This case concerns a surface antigen domain-containing protein from Pseudomonadota, and the sequence shown may be only one domain of it. The binder is an antibody Fv, a VH paired with a VL. Every structure and every outcome described here is computed by a prediction model, and none has been tested at the bench.

Target: MAIAIGGLFGAIAGNQIGQQLDEADRAMAGHSLQQSLETSPVGTASGWTNPDSGNSGQTVPTRTFATSNGTPCREFTTTVNVGGQSQEAYGTACRQADGSWKITN

Starting binder: VH: EVQLVESGGGLVQPGGSLRLSCAASGFTILLGEIHWVRQAPGKGLEWVASIDVLFGTPSYADSVKGRFTISADTSKNTAYLQMNSLRAEDTAVYYCAREGFYDGSPYLVHFLVYWGQGTLVTVSS VL: DIQMTQSPSSLSASVGDRVTITCRASQSIDSRRFAWYQQKPGKAPKLLIYSASNLQSGVPSRFSGSRSGTDFTLTISSLQPEDFATYYCQQLDKGGRFTFGQGTKVELK

Predicted structure:
Amino acid sequence: MAIAIGGLFGAIAGNQIGQQLDEADRAMAGHSLQQSLETSPVGTASGWTNPDSGNSGQTVPTRTFATSNGTPCREFTTTVNVGGQSQEAYGTACRQADGSWKITN
Amino acid sequence: EVQLVESGGGLVQPGGSLRLSCAASGFTILLGEIHWVRQAPGKGLEWVASIDVLFGTPSYADSVKGRFTISADTSKNTAYLQMNSLRAEDTAVYYCAREGFYDGSPYLVHFLVYWGQGTLVTVSS
Amino acid sequence: DIQMTQSPSSLSASVGDRVTITCRASQSIDSRRFAWYQQKPGKAPKLLIYSASNLQSGVPSRFSGSRSGTDFTLTISSLQPEDFATYYCQQLDKGGRFTFGQGTKVELK
């Protein structure tokens, strides 16, 4: 789960805000992302909060589409909040046969 | 072959209602989004509404919120636009459309690749 | 919201002319979410150029697209009779909403 989102958090981790996310933050964000992509309607935020770090975030699916052979895919935005500052990232993911969502951007 | 065919346009009085249909073939509407785009006579294109059928999530332009309802019936592979409280400014050709597929070229999903031929709605006394 | 302003609103040109149409975004946008459409009277719009500069399948090479800052440009290098049409720019925002420019009508002089 955390490995599948590494590219997204790599983009976030490349700035000062993302570098303040700890391993527990990243695990919570990864689980939140997977659940959001699996269940959340377009426009509906699904969030996480780490009470130990005080960091939080949310994911919002923004579009749903498919490959020509029927694989579901979604666009989304993710926001992370660290110390009153926020960083936004966006991505695309497609649902795998095992039920997980793999980021493809 | 992906095809979209609109029907249900016609003449209606202000305050009236009309339901448009968008019959799809060559793909299932369950996977992806169906969009409505309208064009008033002699005017430009205006996005109106979309539905993510898998999750049942509609989106609307501000100009139609509260008056129009987009829906779908997967058993008929058809999307609908229920238009209530119609106004003269709703007079337009209504197109249904969908995005490209996410194959080898991820950018086509950002654009409306497949369009129907349109159905004319006239709101006039 | 991002506004897309096309210029000119209309133009008259002769077969063989070089035609340039500009679409200005009110703020910086992602080129990968920008497109040009062509529409002939009585027909649905047709995707012409996607991701600012890529020709859709079946579009003649006389069409090209480019970007400079917030200005996107559609160029027809040598106008043909079938190119008299209205052209629309379009962008897709990060929230999934489509926005079209107001259109540019290209007419025979």

Residues are counted sequentially along each chain as shown, not by an antibody numbering scheme. The target's site is built mostly from strands, with a short helical stretch, L37 to T39, at one edge. It mixes greasy and aromatic residues (V42, F65, Y90) with basic ones (R63, R74) and acidic ones (E38, E75). In the starting model, VH Y102 sits among target F65, T67, C73, T92, C94 and T104. VH E33 and E99 pair with target R63, VH D52 pairs with target R74, and the VL contributes R32, R33, L92 and K94 at the target's R63, E75 and Y90.

The first variant carries L31M in VH with R33Y and G95S in VL. VH L31, in CDR-H1, rests against target G70 and P72; VL R33 forms a salt bridge with target E75; VL G95 only grazes target T62. With L31M, R33Y and G95S together, target binding is predicted to be greatly diminished, and the starting design remains the running best. The model settles on no reliable placement, so there are no new contacts to read. Losing the positive charge opposite E75 may contribute, but the three mutations cannot be separated.

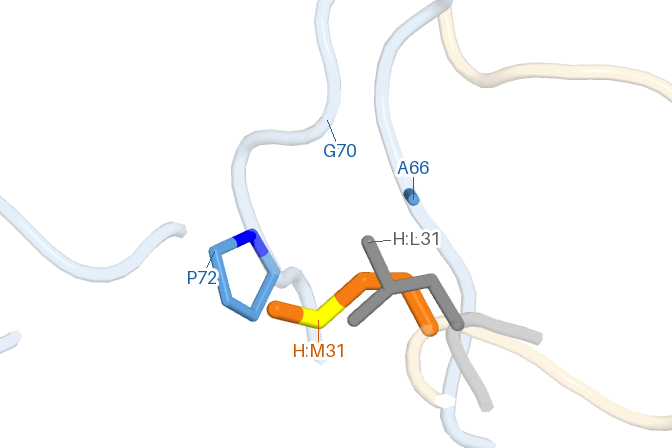
VH L31M near target A66, G70 and P72, with the old side chain in gray, the new one in orange and the target's residues in blue. Throughout, dashed lines are the polar contacts of just the one model drawn; the description keeps to bonds found in a majority of the models.

The next variant pairs VH D103E with VL K94S. VH D103, in CDR-H3, touches target T67 and S68 and hydrogen-bonds to S68, including its backbone; VL K94 lies against target Y90. Binding is predicted to deteriorate badly versus the running best, which is kept. No dependable pose emerges. Glutamate keeps the charge of D103 but is longer, which may not suit a close contact, while serine offers Y90 much less surface.

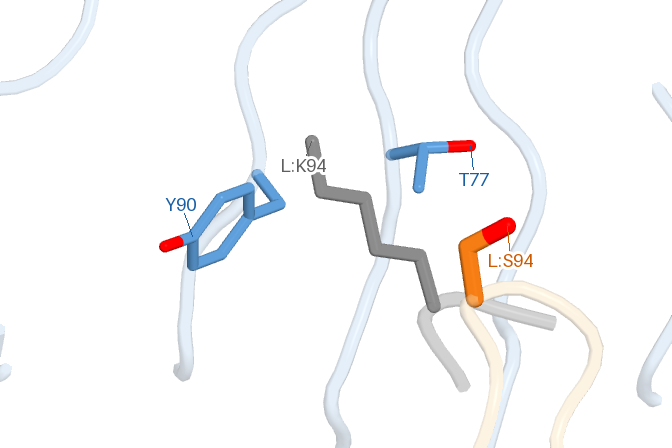
VL K94S near target T77 and Y90, with the variant laid onto the earlier design's pose.

VH F55Y and VL G95S come together next. VH F55, in CDR-H2, lies against target E38, T39 and R74, and VL G95 has its slight contact with T62. This variant looks like a better binder than the running best, by prediction, and both mutations are carried forward. Y55 keeps the old contacts, adds T64, and hydrogen-bonds to the backbone of target L37 and E38. S95 touches T62 as lightly as glycine did, so the tyrosine's added polar group is the likelier source of the gain, though the pair was not split.

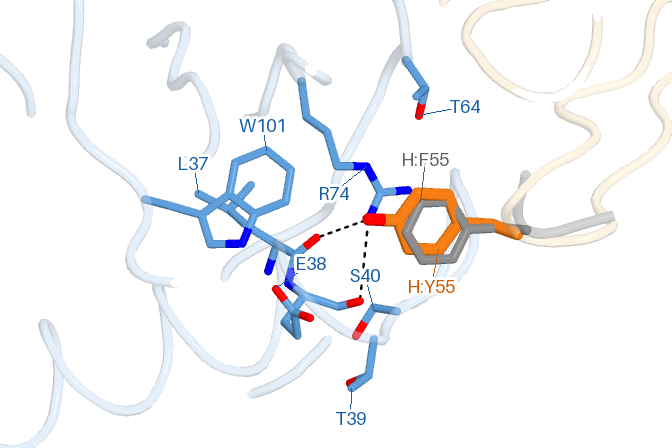
VH F55Y near target L37, E38, T39, S40, T64, R74 and W101.

Another variant combines E33Q, Y55F and T57V, all in VH. E33 forms a salt bridge with target R63 and a hydrogen bond to the backbone of T64; Y55 makes the contacts just described; T57 touches target V42. The model expects this variant to engage the target less strongly than the running best, which stands. Q33 keeps the T64 bond but loses the salt bridge, F55 loses both hydrogen bonds, and V57 touches P41 instead of V42. Elsewhere, VH D52 loses its salt bridge with R74, and E99 its contact with F65. The loss of charged and polar partners fits the result, with no single mutation to blame.

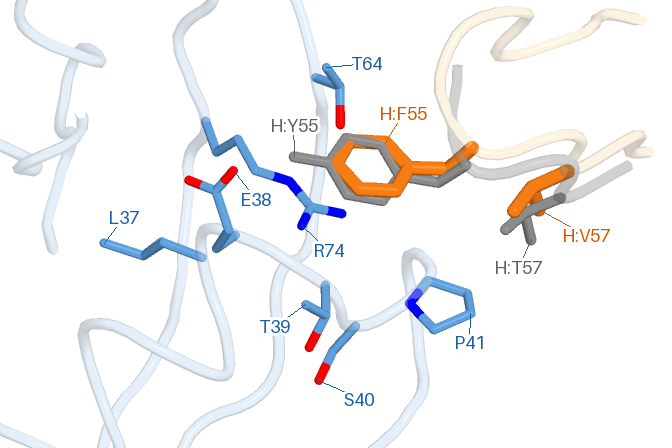
VH Y55F and T57V near target L37, E38, T39, S40, P41, T64 and R74.

VH F101Y and H110N follow, both in CDR-H3. F101 lies against target T67 and S68, and H110 hydrogen-bonds to target E75. Against the target, this variant is predicted to perform far worse than the running best, which is retained. Y101 still touches T67 and S68, and N110 now bonds to R63 instead of E75. These contacts do not explain so large a drop.

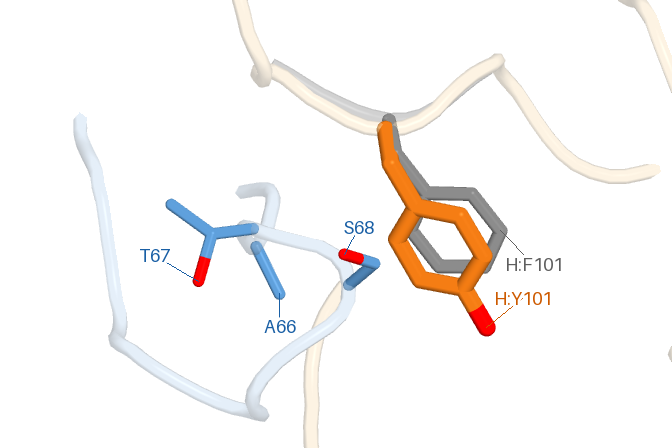
VH F101Y near target A66, T67 and S68.

The next pair is VH Y102I and V109Y. Y102 touches target F65, C73, T92, C94 and T104, hydrogen-bonds to T104, and shares a backbone-to-backbone hydrogen bond with A66. V109 touches F65, and its backbone hydrogen-bonds to R63. Target binding is predicted to be greatly diminished, and the running best is unchanged. The model offers no trustworthy pose. Isoleucine has neither the ring nor the hydroxyl of Y102, a plausible cause, though the bulkier Y109 may share it.

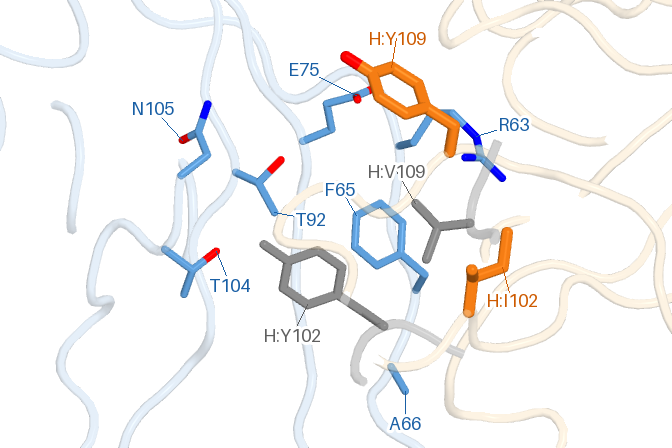
VH Y102I and V109Y near target R63, F65, A66, E75, T92, T104 and N105, with the variant laid onto the earlier design's pose.

VH L31Y joins VL K94M and S95T in another variant. L31 rests on target G70 and P72, K94 touches and hydrogen-bonds to Y90, and S95 lightly meets T62. Binding is predicted to deteriorate severely versus the running best, which is kept. The binding pose is not resolved with confidence. Tyrosine is larger and more polar than leucine, which may suit G70 and P72 poorly, but the other two mutations cloud the reading.

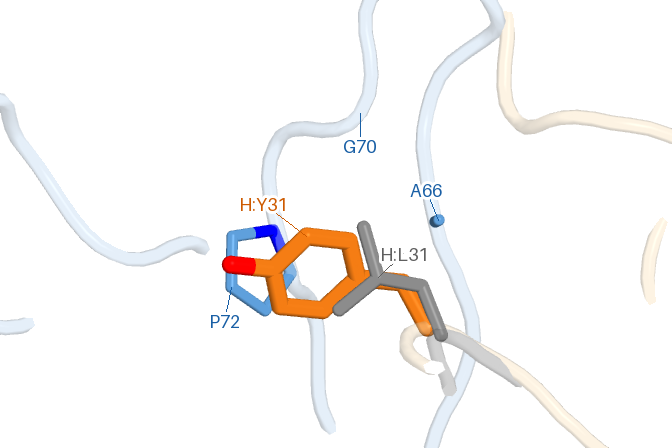
VH L31Y near target A66, G70 and P72.

VH D103G is then tried with VL R33P. D103 holds its hydrogen bonds to target S68, and R33 its salt bridge with E75. By prediction, the variant looks like a far worse binder than the running best, which stays in place. No clear pose remains to inspect. Each mutation removes a charged side chain that had a polar partner on the target, a likely reason for the loss.

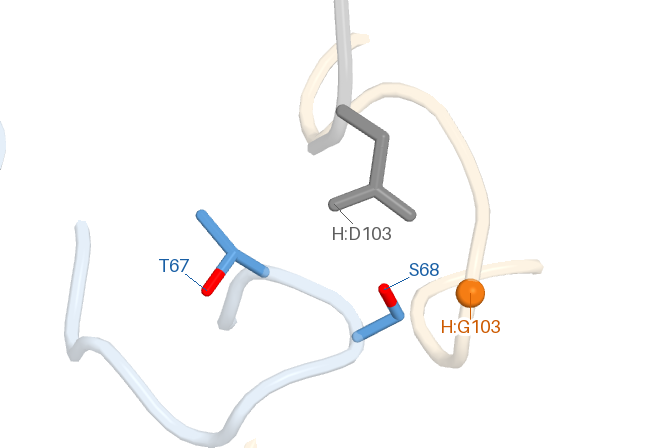
VH D103G near target T67 and S68, with the variant laid onto the earlier design's pose.

VH Y102S and D103H alter neighbors in CDR-H3: Y102 in its cluster around target F65, C73 and C94, and D103 at T67 and S68. The variant is expected to engage the target far less strongly than the running best, which carries on. Its placement is too uncertain to describe. Serine is much too small to replace the tyrosine's aromatic surface, and histidine lacks aspartate's negative charge; either could matter.

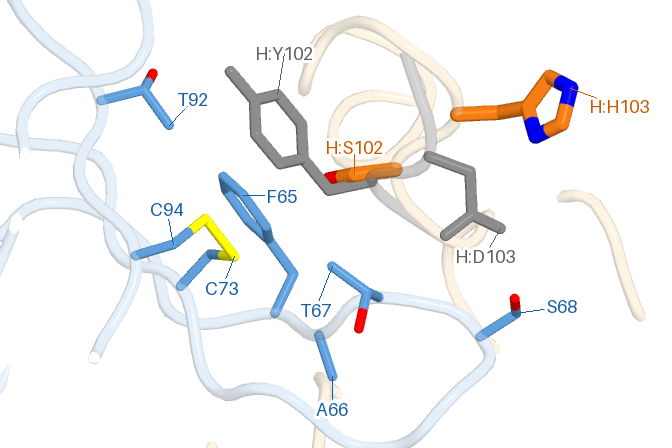
VH Y102S and D103H near target F65, A66, T67, S68, C73, T92 and C94, with the variant laid onto the earlier design's pose.

A further variant has VH D52E and D103Q with VL L92R. D52 touches target V42 and T64, hydrogen-bonds to T64 and forms a salt bridge with R74; D103 bonds to S68; L92 touches R63. Against the target, it is predicted to perform far worse than the running best, which remains. The interface cannot be modelled confidently. One plausible factor is R92, which would bring positive charge toward the target's own R63.

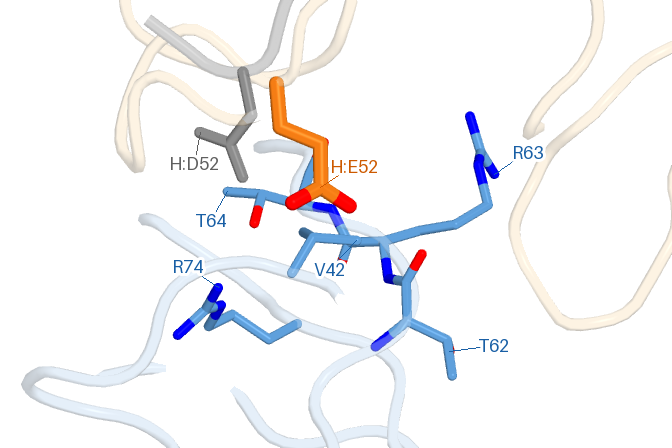
VH D52E near target V42, T62, R63, T64 and R74, with the variant laid onto the earlier design's pose.

VH T57S and V109A are combined with VL K94R. T57 touches target V42; V109 touches F65 and bonds to R63 through its backbone; K94 touches and hydrogen-bonds to Y90. Target binding is predicted to be enhanced, and all three mutations are carried forward. S57 now meets P41 and V42 and hydrogen-bonds to the backbone of V42. A109 keeps both of its predecessor's contacts, while R94 keeps Y90 but not the hydrogen bond. VH L31 no longer touches P72. The new bond from S57 may help, but the credit belongs to the trio.

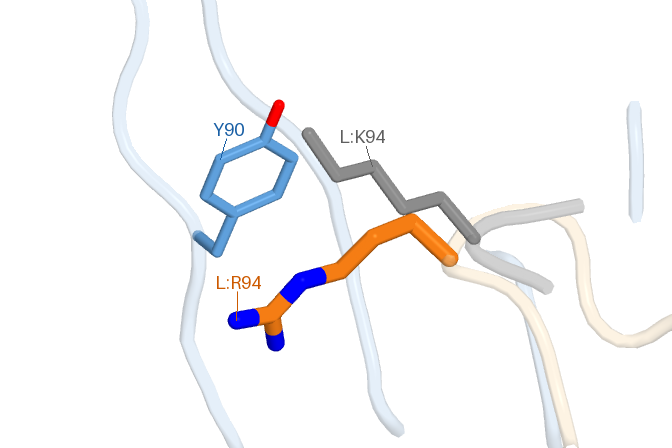
VL K94R near target Y90.

Two VL CDR-L3 mutations come next, L92Y and G96Y. L92 touches target R63, and G96 makes only slight contact with T62 and R63. Binding is predicted to deteriorate sharply versus the running best, which is kept. Y92 still touches R63, and Y96 spreads over V42, G43, V60 and T62. VH E33 gains a salt bridge with R63, and the backbone of VH H110 bonds to R63, yet VH D103 loses its contact with T67 and its hydrogen bonds to S68. The added bulk may disturb CDR-H3 more than the new contacts repay.

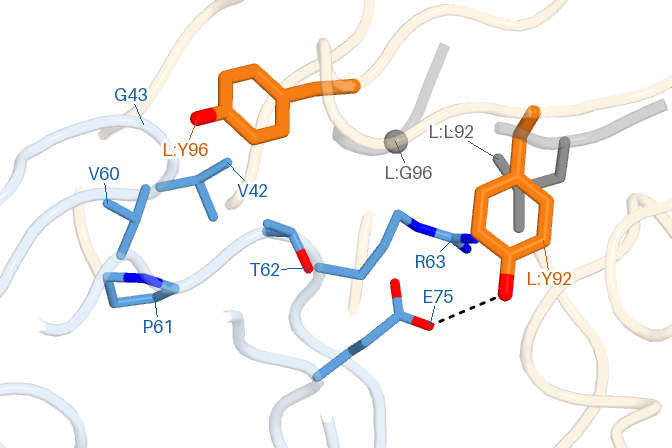
VL G96Y and L92Y near target V42, G43, V60, P61, T62, R63 and E75.

VH H110N returns, now with VL R94I. H110 hydrogen-bonds to target E75, and R94 lies against Y90. The variant looks like a better binder than the running best, by prediction, and both mutations are adopted. N110 bonds to R63 rather than E75, and I94 still touches Y90. VH Y102 regains T104, and VL D30 hydrogen-bonds to Y90, although VL R33 now sits near the like-charged R63. Uncharged, greasy isoleucine plausibly suits the aromatic Y90, but the two mutations share the credit.

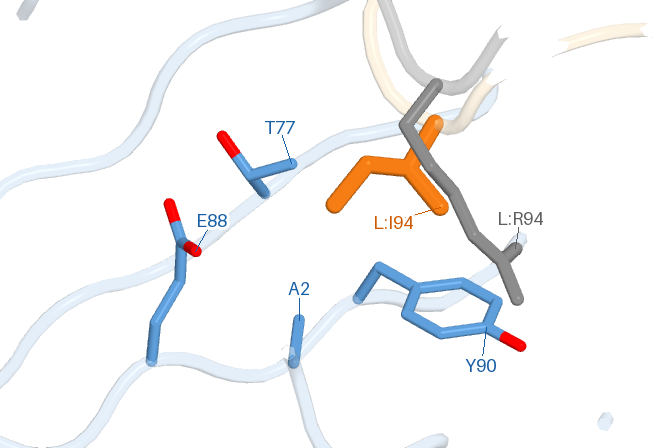
VL R94I near target A2, T77, E88 and Y90.

VH Y55W appears with VL S95T. Y55 hydrogen-bonds to the backbone of target L37 and touches E38, T39, T64 and R74; S95 grazes T62. This variant is predicted to engage the target less strongly than the running best, which is retained. W55 bonds to the backbone of E38 instead, keeps the other contacts and adds W101, while T95 still only grazes T62. VH D103 loses T67. That is a small loss, and the contacts alone do not account for the result.

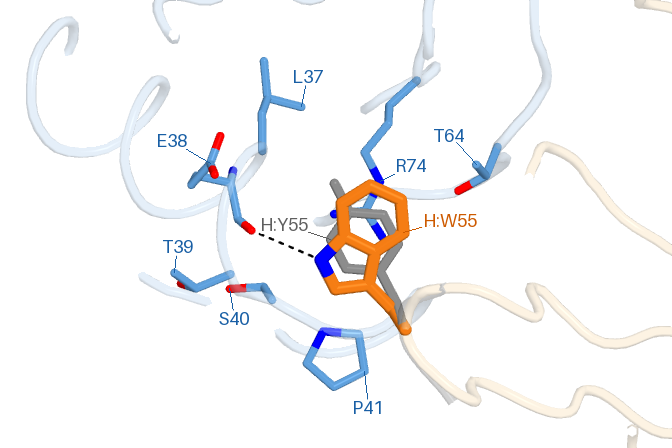
VH Y55W near target L37, E38, T39, S40, P41, T64 and R74.

One more variant changes VH at D52R, F101L and Y102E. D52 pairs with target R74, F101 touches T67 and S68, and Y102 fills its cluster around F65 and C73. Against the target, it is predicted to perform far worse than the running best, which is unchanged. No pose is reliable enough to read. R52 would set positive charge against R74, and E102 would put a charge among largely uncharged neighbors; both are plausible causes.

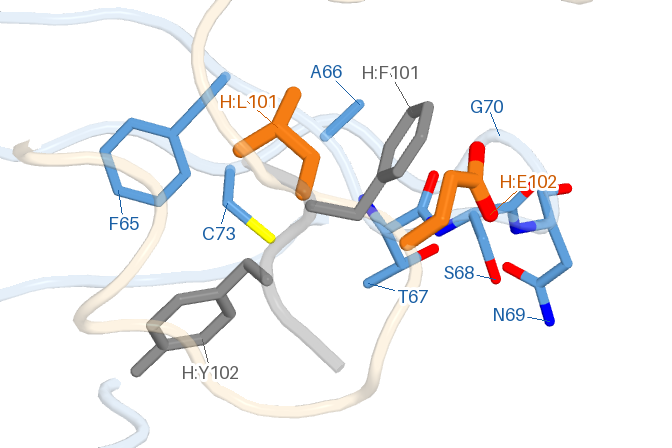
VH Y102E and F101L near target F65, A66, T67, S68, N69, G70 and C73, with the variant laid onto the earlier design's pose.

The overall best is therefore the design with F55Y, T57S, V109A and H110N in VH and K94I and G95S in VL. It is predicted to bind far better than the starting design, through a confidently modelled interface.

Final binder: VH: EVQLVESGGGLVQPGGSLRLSCAASGFTILLGEIHWVRQAPGKGLEWVASIDVLYGSPSYADSVKGRFTISADTSKNTAYLQMNSLRAEDTAVYYCAREGFYDGSPYLANFLVYWGQGTLVTVSS VL: DIQMTQSPSSLSASVGDRVTITCRASQSIDSRRFAWYQQKPGKAPKLLIYSASNLQSGVPSRFSGSRSGTDFTLTISSLQPEDFATYYCQQLDISGRFTFGQGTKVELK

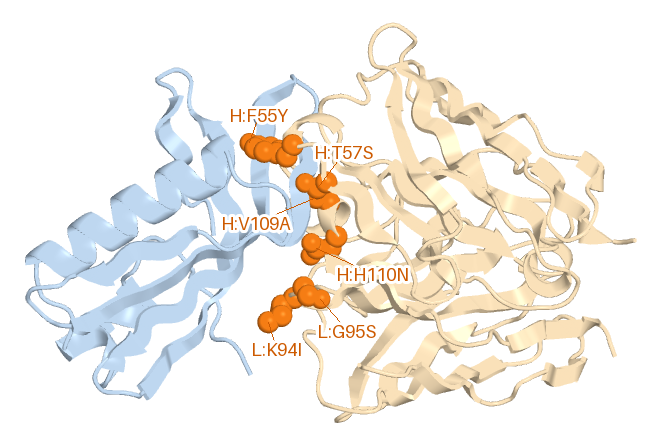
The whole final complex, with the target in pale blue, the binder in pale orange and the side chains that differ from the start as orange spheres.

What the predictions favor is a VH-led interface centered on CDR-H3. Position 102 wants tyrosine, aromatic with a hydroxyl: isoleucine, serine and glutamate all appear in variants that fall far behind. Position 103 wants aspartate facing T67 and S68, since glutamate, glycine, histidine and glutamine fare no better, though always in company. Phenylalanine at 101 and leucine at 31 also look best left alone, with the same caveat.

In CDR-H2, an acid at 52 suits the basic R74, and tyrosine at 55 is favored over both phenylalanine and tryptophan. Small residues do well at 57 (serine) and 109 (alanine). Asparagine at 110 depends on its setting, as it appears in both a losing and a winning pair.

On the VL, arginine at 33 answers E75, leucine at 92 suits the surface beside R63, and isoleucine at 94 sits well against Y90. Things to avoid are positive charge facing R63 or R74, loss of the polar partners of S68, and large aromatics crowded into CDR-L3. Because nearly every mutation arrived with others, these are leanings to test one at a time, not settled rules.